Interviewer: What is the target, and where is its site?

Designer: It is a peptidase S24-like protein from Bacillota, possibly a single domain. The site is a largely hydrophobic stretch of strands bordered by acidic loops.

Interviewer: The target sequence is: MTEIGIDDGDLVLIRQQDHADEGQIVVALVEREDATLKRYFPEPKKKRIRLHPENSSMADIYADAKDVIIQGVAVKVIKVNDLS

The starting nanobody is: QVQLQESGGGLVQAGGSLRLSCAASGRTSNLQNMGWFRQAPGTEREFVAAIIIRGGTTYYADSVKGRFTISIDKAKNTVYLQMNSLKPEDTAVYYCAAGDVRGGAIVFRYWGQGTQVTVSS

The predicted pose of the binder on its target:
């Protein structure tokens, strides 16, 4: 899956919903903390979710599936550097 | 959560002005940005303007720079869009949006129902 990442100053349009498909960029709560813009990779056999940062070299975050609450998915990213 | 209610839309002659308002209610203490988008029939929703609440920084689409001004009344949790020198191509449904800043990205997750602006020639 090759999608353009999210950089500082980009605009991200979120559709509020409680579910996501693999690879979508989500807004979520992880252990009751406001979530980050991360790609959603469920691992059902391990009952966990891998969340992959889009705009940094930070390591993936793994959380128990029960601790992840999806609040929405990104439906559009407007790249400030690509606007011309 | 957060509810956004737009007002101020209508029919106006080209060259005219309108001021849109958007009042935010509910759990507004976590909002960090508000803005305006628009959508004409058969097109994608287009960015118009945004404001970062704390510092007052504003952003505009090139197509509206110099004609539109976004502002905020923090006490009323209300954002405004002053639209001057209106053109027929400004005709669209205007949506208020709000959200927060994540990792430097400006996120819009709450949306109003929209207000129609029609600019006649």
């Amino acid at each position: 899956m090759t999608e353009i990442g999210i950089d500082d100053g980009d605009l991200v349009l979120i559709r509020q919903q409680d579910h996501a498909d693999e690879g979508q960029i989500v807004v979520a709560l992880v252990e009751r903390e406001d979530a980050t813009l991360k790609r959603y990779f469920p691992e059902p056999k391990k009952k966990r979710i891998r969340l992959h940062p889009e705009n940094s070299s930070m390591a993936d975050i793994y959380a128990d599936a029960k601790d992840v609450i999806i609040q929405g998915v990104a439906v559009k990213v407007i790249k400030v550097n690509d606007l011309s | 959560q957060v509810q956004l209610q737009e007002s101020g839309g209508g029919l106006v002659q080209a060259g005219g002005s309108l001021r849109l308002s958007c009042a935010a209610s509910g759990r507004t203490s976590n909002l960090q940005n508000m803005g305006w988008f628009r959508q004409a029939p058969g097109t994608e929703r287009e960015f118009v303007a945004a404001i970062i609440i704390r510092g007052g920084t504003t952003y505009y689409a090139d197509s509206v720079k110099g004609r539109f001004t976004i502002s905020i009344d923090k006490a009323k949790n209300t954002v405004y869009l002053q639209m001057n020198s209106l053109k027929p191509e400004d005709t669209a449904v205007y949506y208020c949006a709000a959200g927060d800043v994540r990792g430097g990205a400006i996120v819009f997750r709450y949306w109003g129902q929209g207000t129609q602006v029609t600019v006649s020639s």

How do they meet?

Designer: Structures and outcomes here are computed predictions, not measurements. Numbering runs sequentially along each chain, without an antibody scheme. The binder's CDR3 loop pairs its backbone with target Asp10, Val12 and Ile14, like an extra strand. Framework residues Phe37, Phe47 and Trp111 cover target Leu11 and Leu13.

Interviewer: Is the binder mutation I106M likely to strengthen binding?

Designer: No, it probably weakens it greatly. Ile106 hydrogen-bonds through its backbone to target Asp10 and Val12 and rests on Leu11. Methionine could do likewise, so the contacts don't explain why no reliable pose emerges.

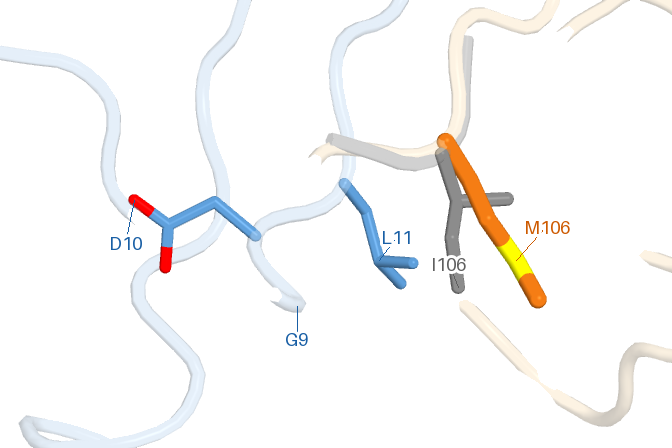
I106M overlaid on the earlier pose near target Asp10 and Leu11, with the old side chain gray, the new orange and target residues blue. The close-ups each come from a single predicted structure, whose polar contacts are dashed; the text goes by what most predictions agree on, which may be fewer bonds.

Interviewer: What is the expected effect of R102K+G104S+F108I?

Designer: Weaker predicted binding, with an uncertain pose. The mutations touch Arg102's salt bridge to target Asp34, Gly104's backbone bond to Gly9 and Phe108's packing against Leu11. Any could be responsible.

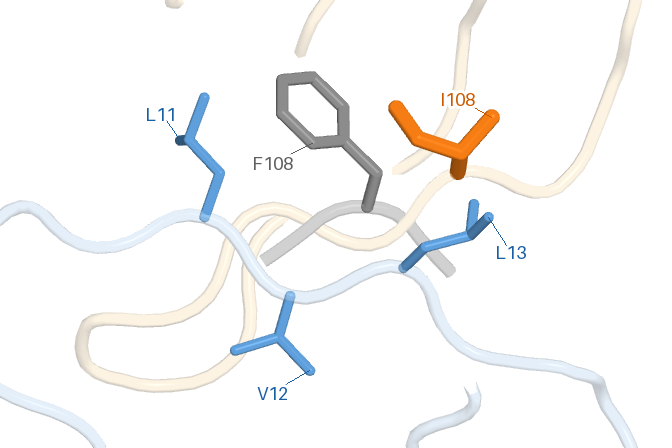
F108I beside target Leu11, Val12 and Leu13.

Interviewer: Should I prioritize I106A+V107F+Y110S?

Designer: No, predicted binding falls sharply, and the placement is unclear. Alanine offers less to target Leu11, phenylalanine adds bulk where Val107 meets Ile14, and serine removes the ring lying against Gln16.

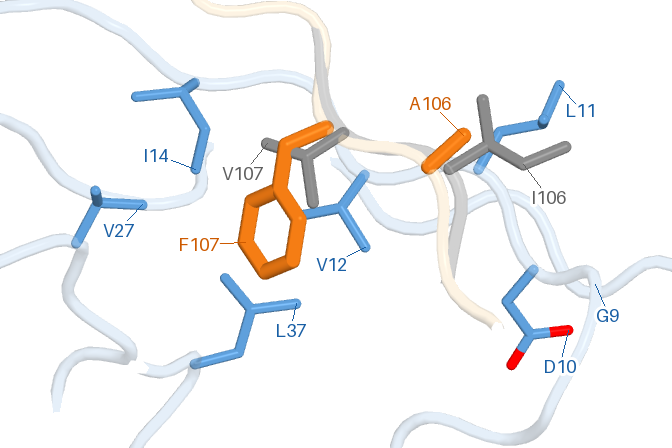
I106A and V107F overlaid on the earlier pose near target Leu11, Val12 and Ile14.

Interviewer: Is A105S+I106L+R109M likely to help?

Designer: No, it is probably neutral. Where Ala105 only grazes the target, serine bonds to Asp7's backbone. Leu106 preserves isoleucine's contacts, and Met109 reaches beyond target Ile14 to Gln16, Val27 and Gln71. Extra contacts bring no net gain, so the starting design remains the current lead.

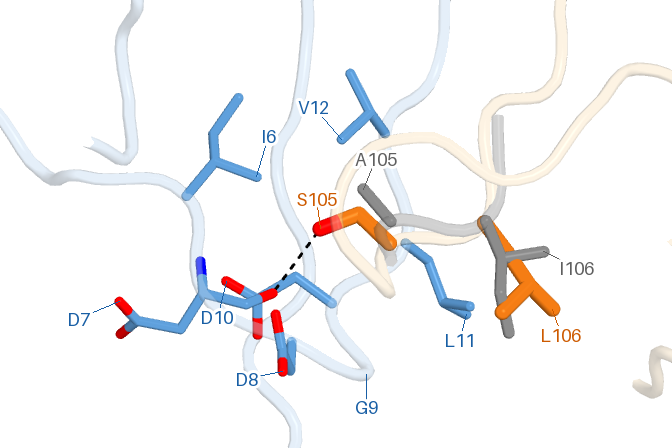
A105S and I106L beside target Asp7, Asp10 and Leu11.

Interviewer: What do you expect from G104K+I106F+V107Y?

Designer: Much weaker predicted binding, without a dependable pose. Larger side chains arrive opposite target Gly9, Leu11 and Ile14, which may crowd the strand pairing.

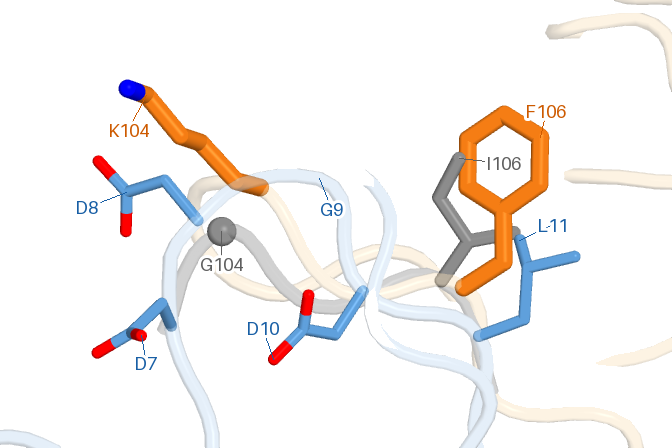
G104K and I106F overlaid on the earlier pose near target Asp8, Gly9 and Leu11.

Interviewer: Should I prioritize G104S+F108M+R109T?

Designer: Yes, predicted binding rises greatly, making this the current lead. Ser104 keeps the backbone bond to target Gly9 and adds a hydrogen bond to Asp8. Flexible Met108 reaches Leu13 as well as Leu11, while Thr109 retains Ile14. The binder's unchanged Val101 now settles against target Val27 and Thr36. The mutations share the credit.

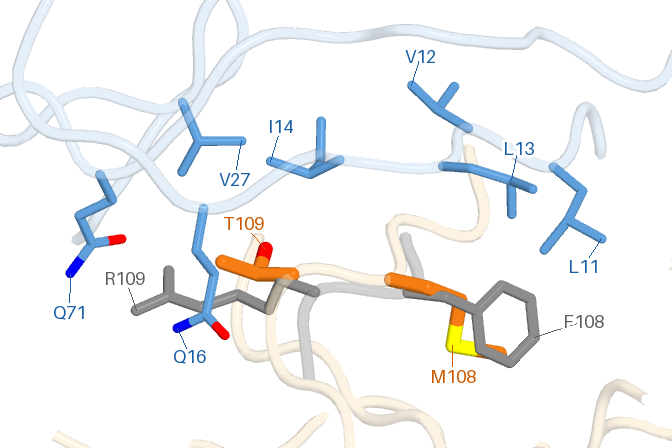
F108M and R109T beside target Leu11, Leu13 and Ile14.

Interviewer: Is D100G+S104R+Y110I likely to strengthen binding?

Designer: No, it probably weakens it greatly, leaving no trustworthy pose. Asp100 and Tyr110 have little target contact, though they may shape the loop. Arginine replaces the serine bonded to target Asp8, and opposite charges don't guarantee a fit.

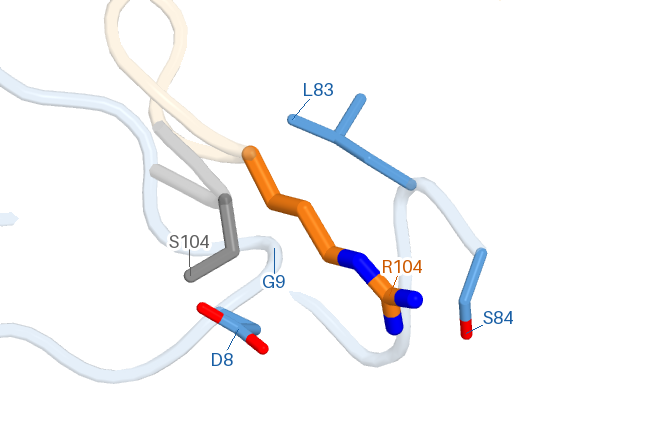
S104R beside target Asp8 and Gly9.

Interviewer: What is the expected effect of S104K+M108V+Y110Q?

Designer: A large predicted loss, with the pose unresolved. Lysine removes serine's hydroxyl beside target Asp8, and valine may be too short to span Leu11 and Leu13. Glutamine's part is unclear.

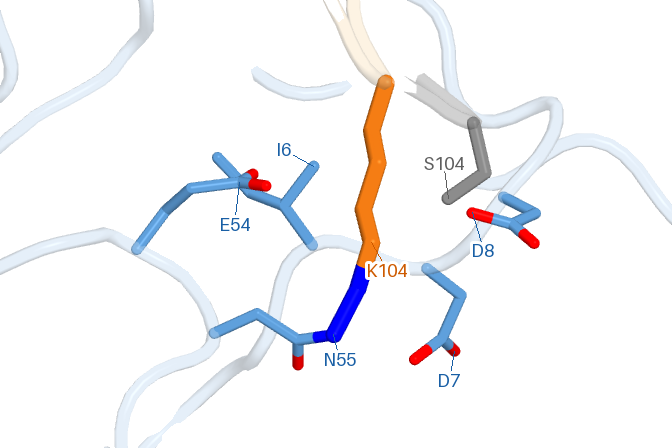
S104K beside target Asp7 and Asp8.

Interviewer: Should I prioritize T109G?

Designer: No, predicted binding falls. Thr109 lies against target Ile14, which glycine hardly reaches, and the binder's Tyr110 packing on Gln16 doesn't compensate. Lost packing and a looser backbone are plausible causes.

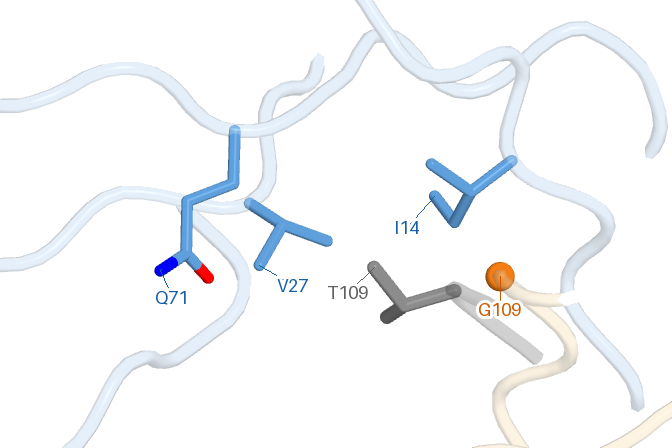
T109G beside target Ile14, Val27 and Gln71.

Interviewer: Is V101R+V107T+Y110F likely to help?

Designer: No, predicted binding is far weaker, with no convincing pose. Arginine brings bulk and charge where Val101 meets target Val27 and Thr36, and threonine puts a hydroxyl near hydrophobic Ile14. Either could hurt, and Tyr110's lost hydroxyl cannot be ruled out.

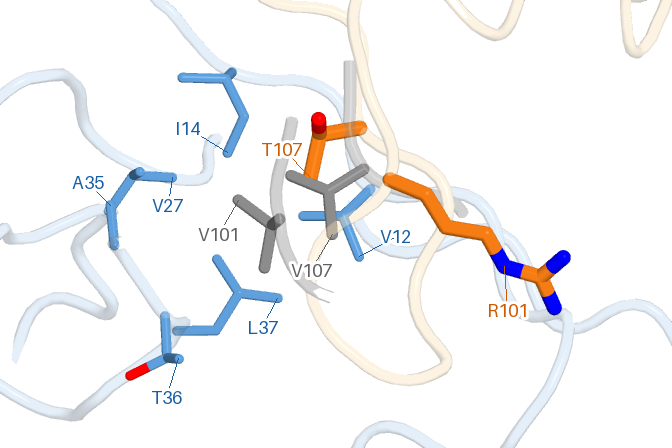
V101R and V107T beside target Ile14, Val27 and Thr36.

Interviewer: What do you expect from Y59L+S104L+T109S?

Designer: Greatly diminished predicted binding and an uncertain placement. In CDR2, Tyr59 loses the ring that meets target Leu83. Leu104 lacks a hydroxyl for Asp8, and Ser109 has one methyl fewer to offer Ile14.

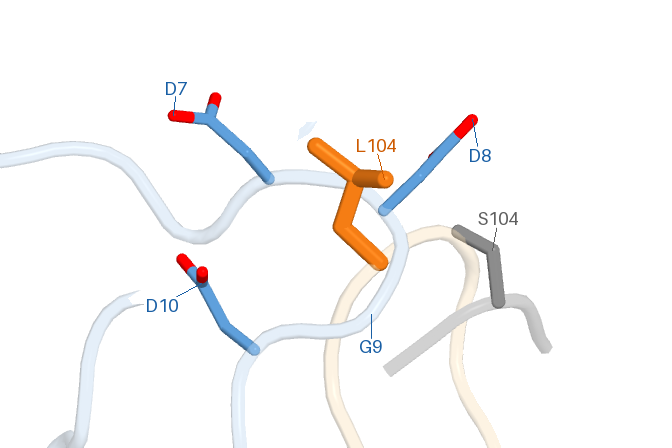
S104L overlaid on the earlier pose near target Asp8 and Gly9.

Interviewer: Should I prioritize V101I?

Designer: No, predicted binding drops sharply, and no reliable pose remains. Isoleucine is just one carbon larger and still hydrophobic, which suggests that valine's fit against target Val27 and Thr36 leaves little room.

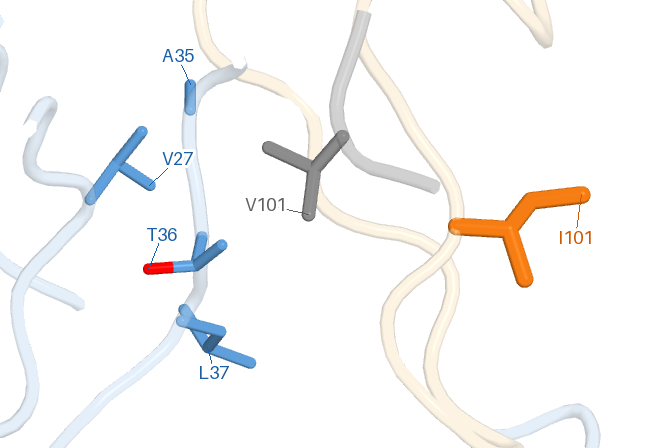
V101I overlaid on the earlier pose near target Val27, Ala35 and Thr36.

Interviewer: Is A105P likely to strengthen binding?

Designer: Yes, likely, and it becomes the current lead. Alanine only brushes the target, whereas proline nestles against Ile6, Asp10, Val12 and Leu37. The binder's Tyr110 gains a hydrogen bond to target Gln71, while Ser104 loses its bonds to Asp8 and Gly9. Better packing and a stiffer loop may outweigh those losses.

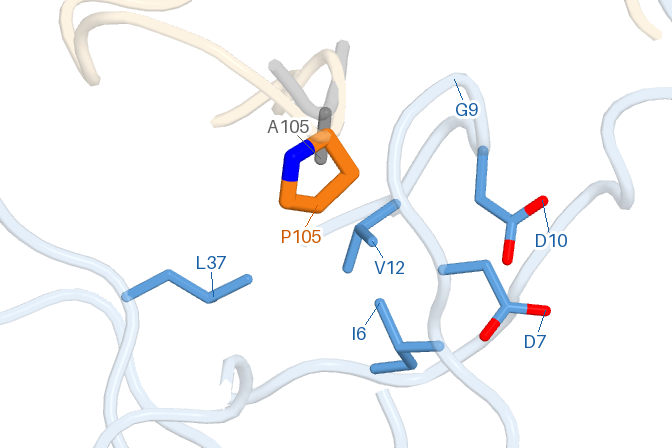
A105P beside target Ile6, Asp10, Val12 and Leu37.

Interviewer: What is the expected effect of R102P+S104P+P105S?

Designer: Stronger predicted binding, so this is now the current lead. Pro102 trades the salt bridge with target Asp34 for packing. Pro104 stays against Asp8 and restores the backbone bond to Gly9. Ser105 gives up proline's packing but bonds to Asp7's backbone, and Met108 loses Leu13. The new prolines may preshape the loop, though their contribution isn't isolated.

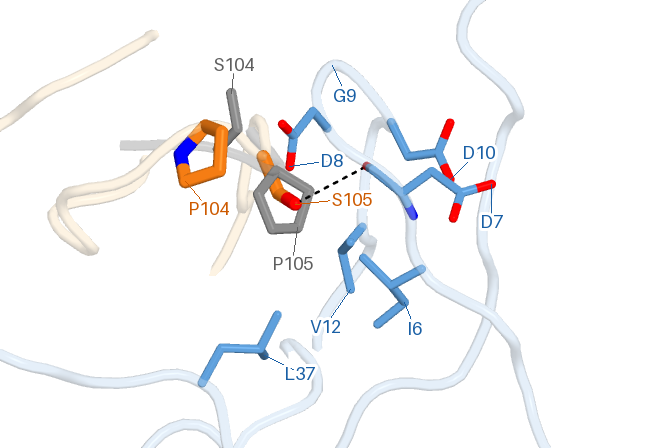
S104P and P105S beside target Asp7, Asp8 and Gly9.

Interviewer: Should I prioritize D100Y+P104L+V107L?

Designer: No, predicted binding falls steeply, without a clear pose. Tyrosine adds bulk near target Ala35 and Gln71, Leu104 removes proline's constraint beside Asp8, and Leu107 may fit Ile14 less well than valine.

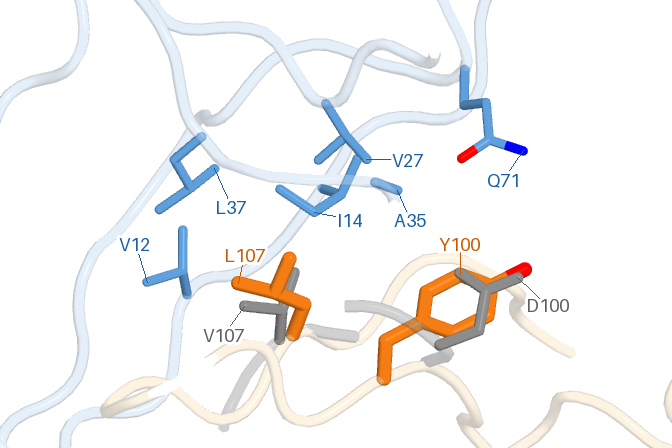
D100Y and V107L beside target Ile14, Ala35 and Gln71.

Interviewer: Is Y59W+D100N+V107A likely to help?

Designer: No, it probably weakens binding. Trp59 shifts from target Ser84 to Leu83, and Asn100 gains a hydrogen bond to Gln71. But Ala107 only skims Ile14, and Ser105 loses its bond to Asp7. Those losses may dominate.

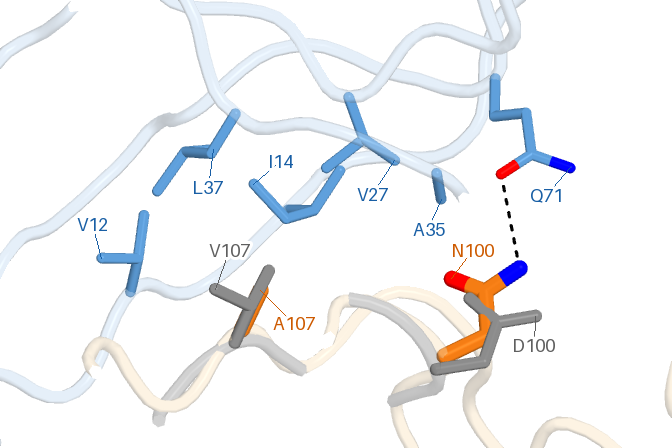
D100N and V107A beside target Ile14, Val27 and Gln71.

Interviewer: What do you expect from S105Y+I106M+T109L?

Designer: Essentially unchanged predicted binding, so the current lead stays. Tyr105 swaps serine's hydrogen bond for packing against target Ile6, Asp7 and Leu37. Leu109 adds Gln71 to Ile14, and the binder's Lys65 bonds to target Ser84's backbone. Met106 keeps isoleucine's contacts, so its earlier failure apparently depends on the surrounding sequence.

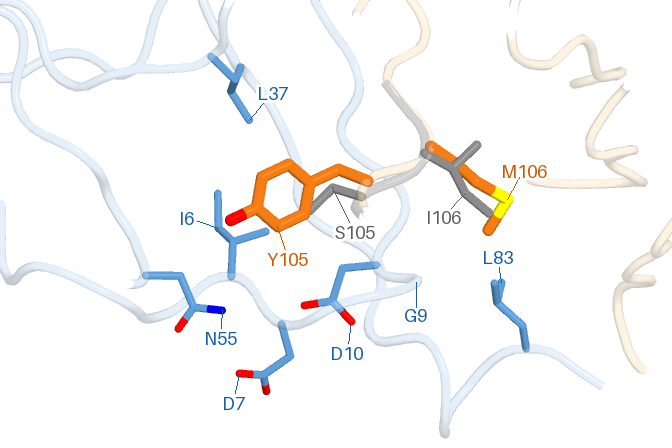
S105Y and I106M beside target Ile6, Asp7, Asp10 and Leu37.

Interviewer: Should I prioritize Y59F+V101E+V107E?

Designer: No, predicted binding falls greatly, with no credible pose. Phe59 drops a hydroxyl from the ring beside target Ser84. The likelier problem is placing charged glutamates where valines meet hydrophobic Val27 and Ile14.

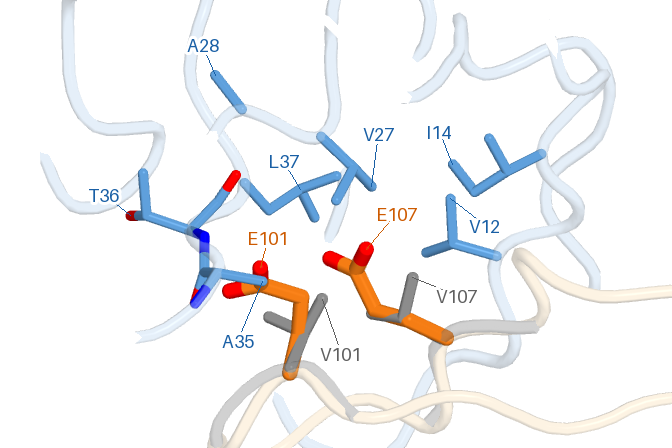
V101E and V107E overlaid on the earlier pose near target Ile14, Val27 and Thr36.

Interviewer: Which candidate is best overall?

Designer: The one carrying R102P+G104P+A105S+F108M+R109T relative to the start. It has a confidently modelled interface and far better predicted binding.

Its sequence is: QVQLQESGGGLVQAGGSLRLSCAASGRTSNLQNMGWFRQAPGTEREFVAAIIIRGGTTYYADSVKGRFTISIDKAKNTVYLQMNSLKPEDTAVYYCAAGDVPGPSIVMTYWGQGTQVTVSS

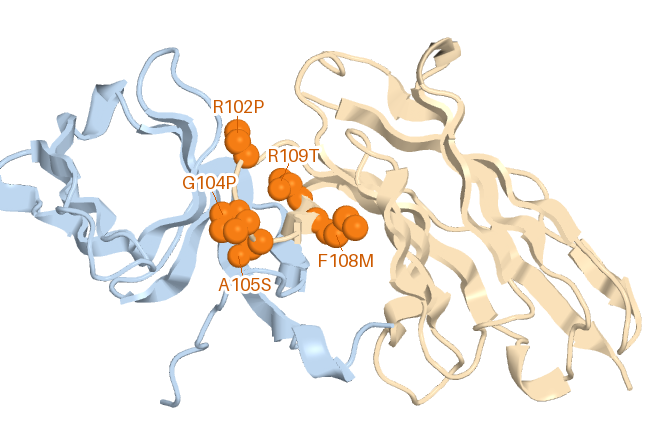
The final complex, with the target pale blue, the binder pale orange and side chains differing from the start as orange spheres.

Interviewer: What does this target want from a binder?

Designer: The predictions favor a CDR3 that pairs with the target strand through the backbones of binder positions 106 and 108. Hydrophobic side chains there cover target Leu11: isoleucine is the most dependable at 106, and methionine features at 108 in the best candidates. The framework aromatics cover target Leu11 and Leu13, while the binder's Glu44 forms a salt bridge with target Lys76.

They favor valine at binder position 101, against target Val27 and Thr36, and at 107, against Ile14, although 107 never changes alone. Position 109 needs a side chain that reaches Ile14, such as threonine. Beside the acidic loops, the best candidate uses prolines at 102 and 104 rather than positive charges, while 105 accommodates serine, proline or tyrosine.

They disfavor enlarging Val101 and putting glycine at 109. Less certainly, since these mutations come in groups, they argue against charge at 101 or 107, long side chains at 104, and isoleucine or valine at 108.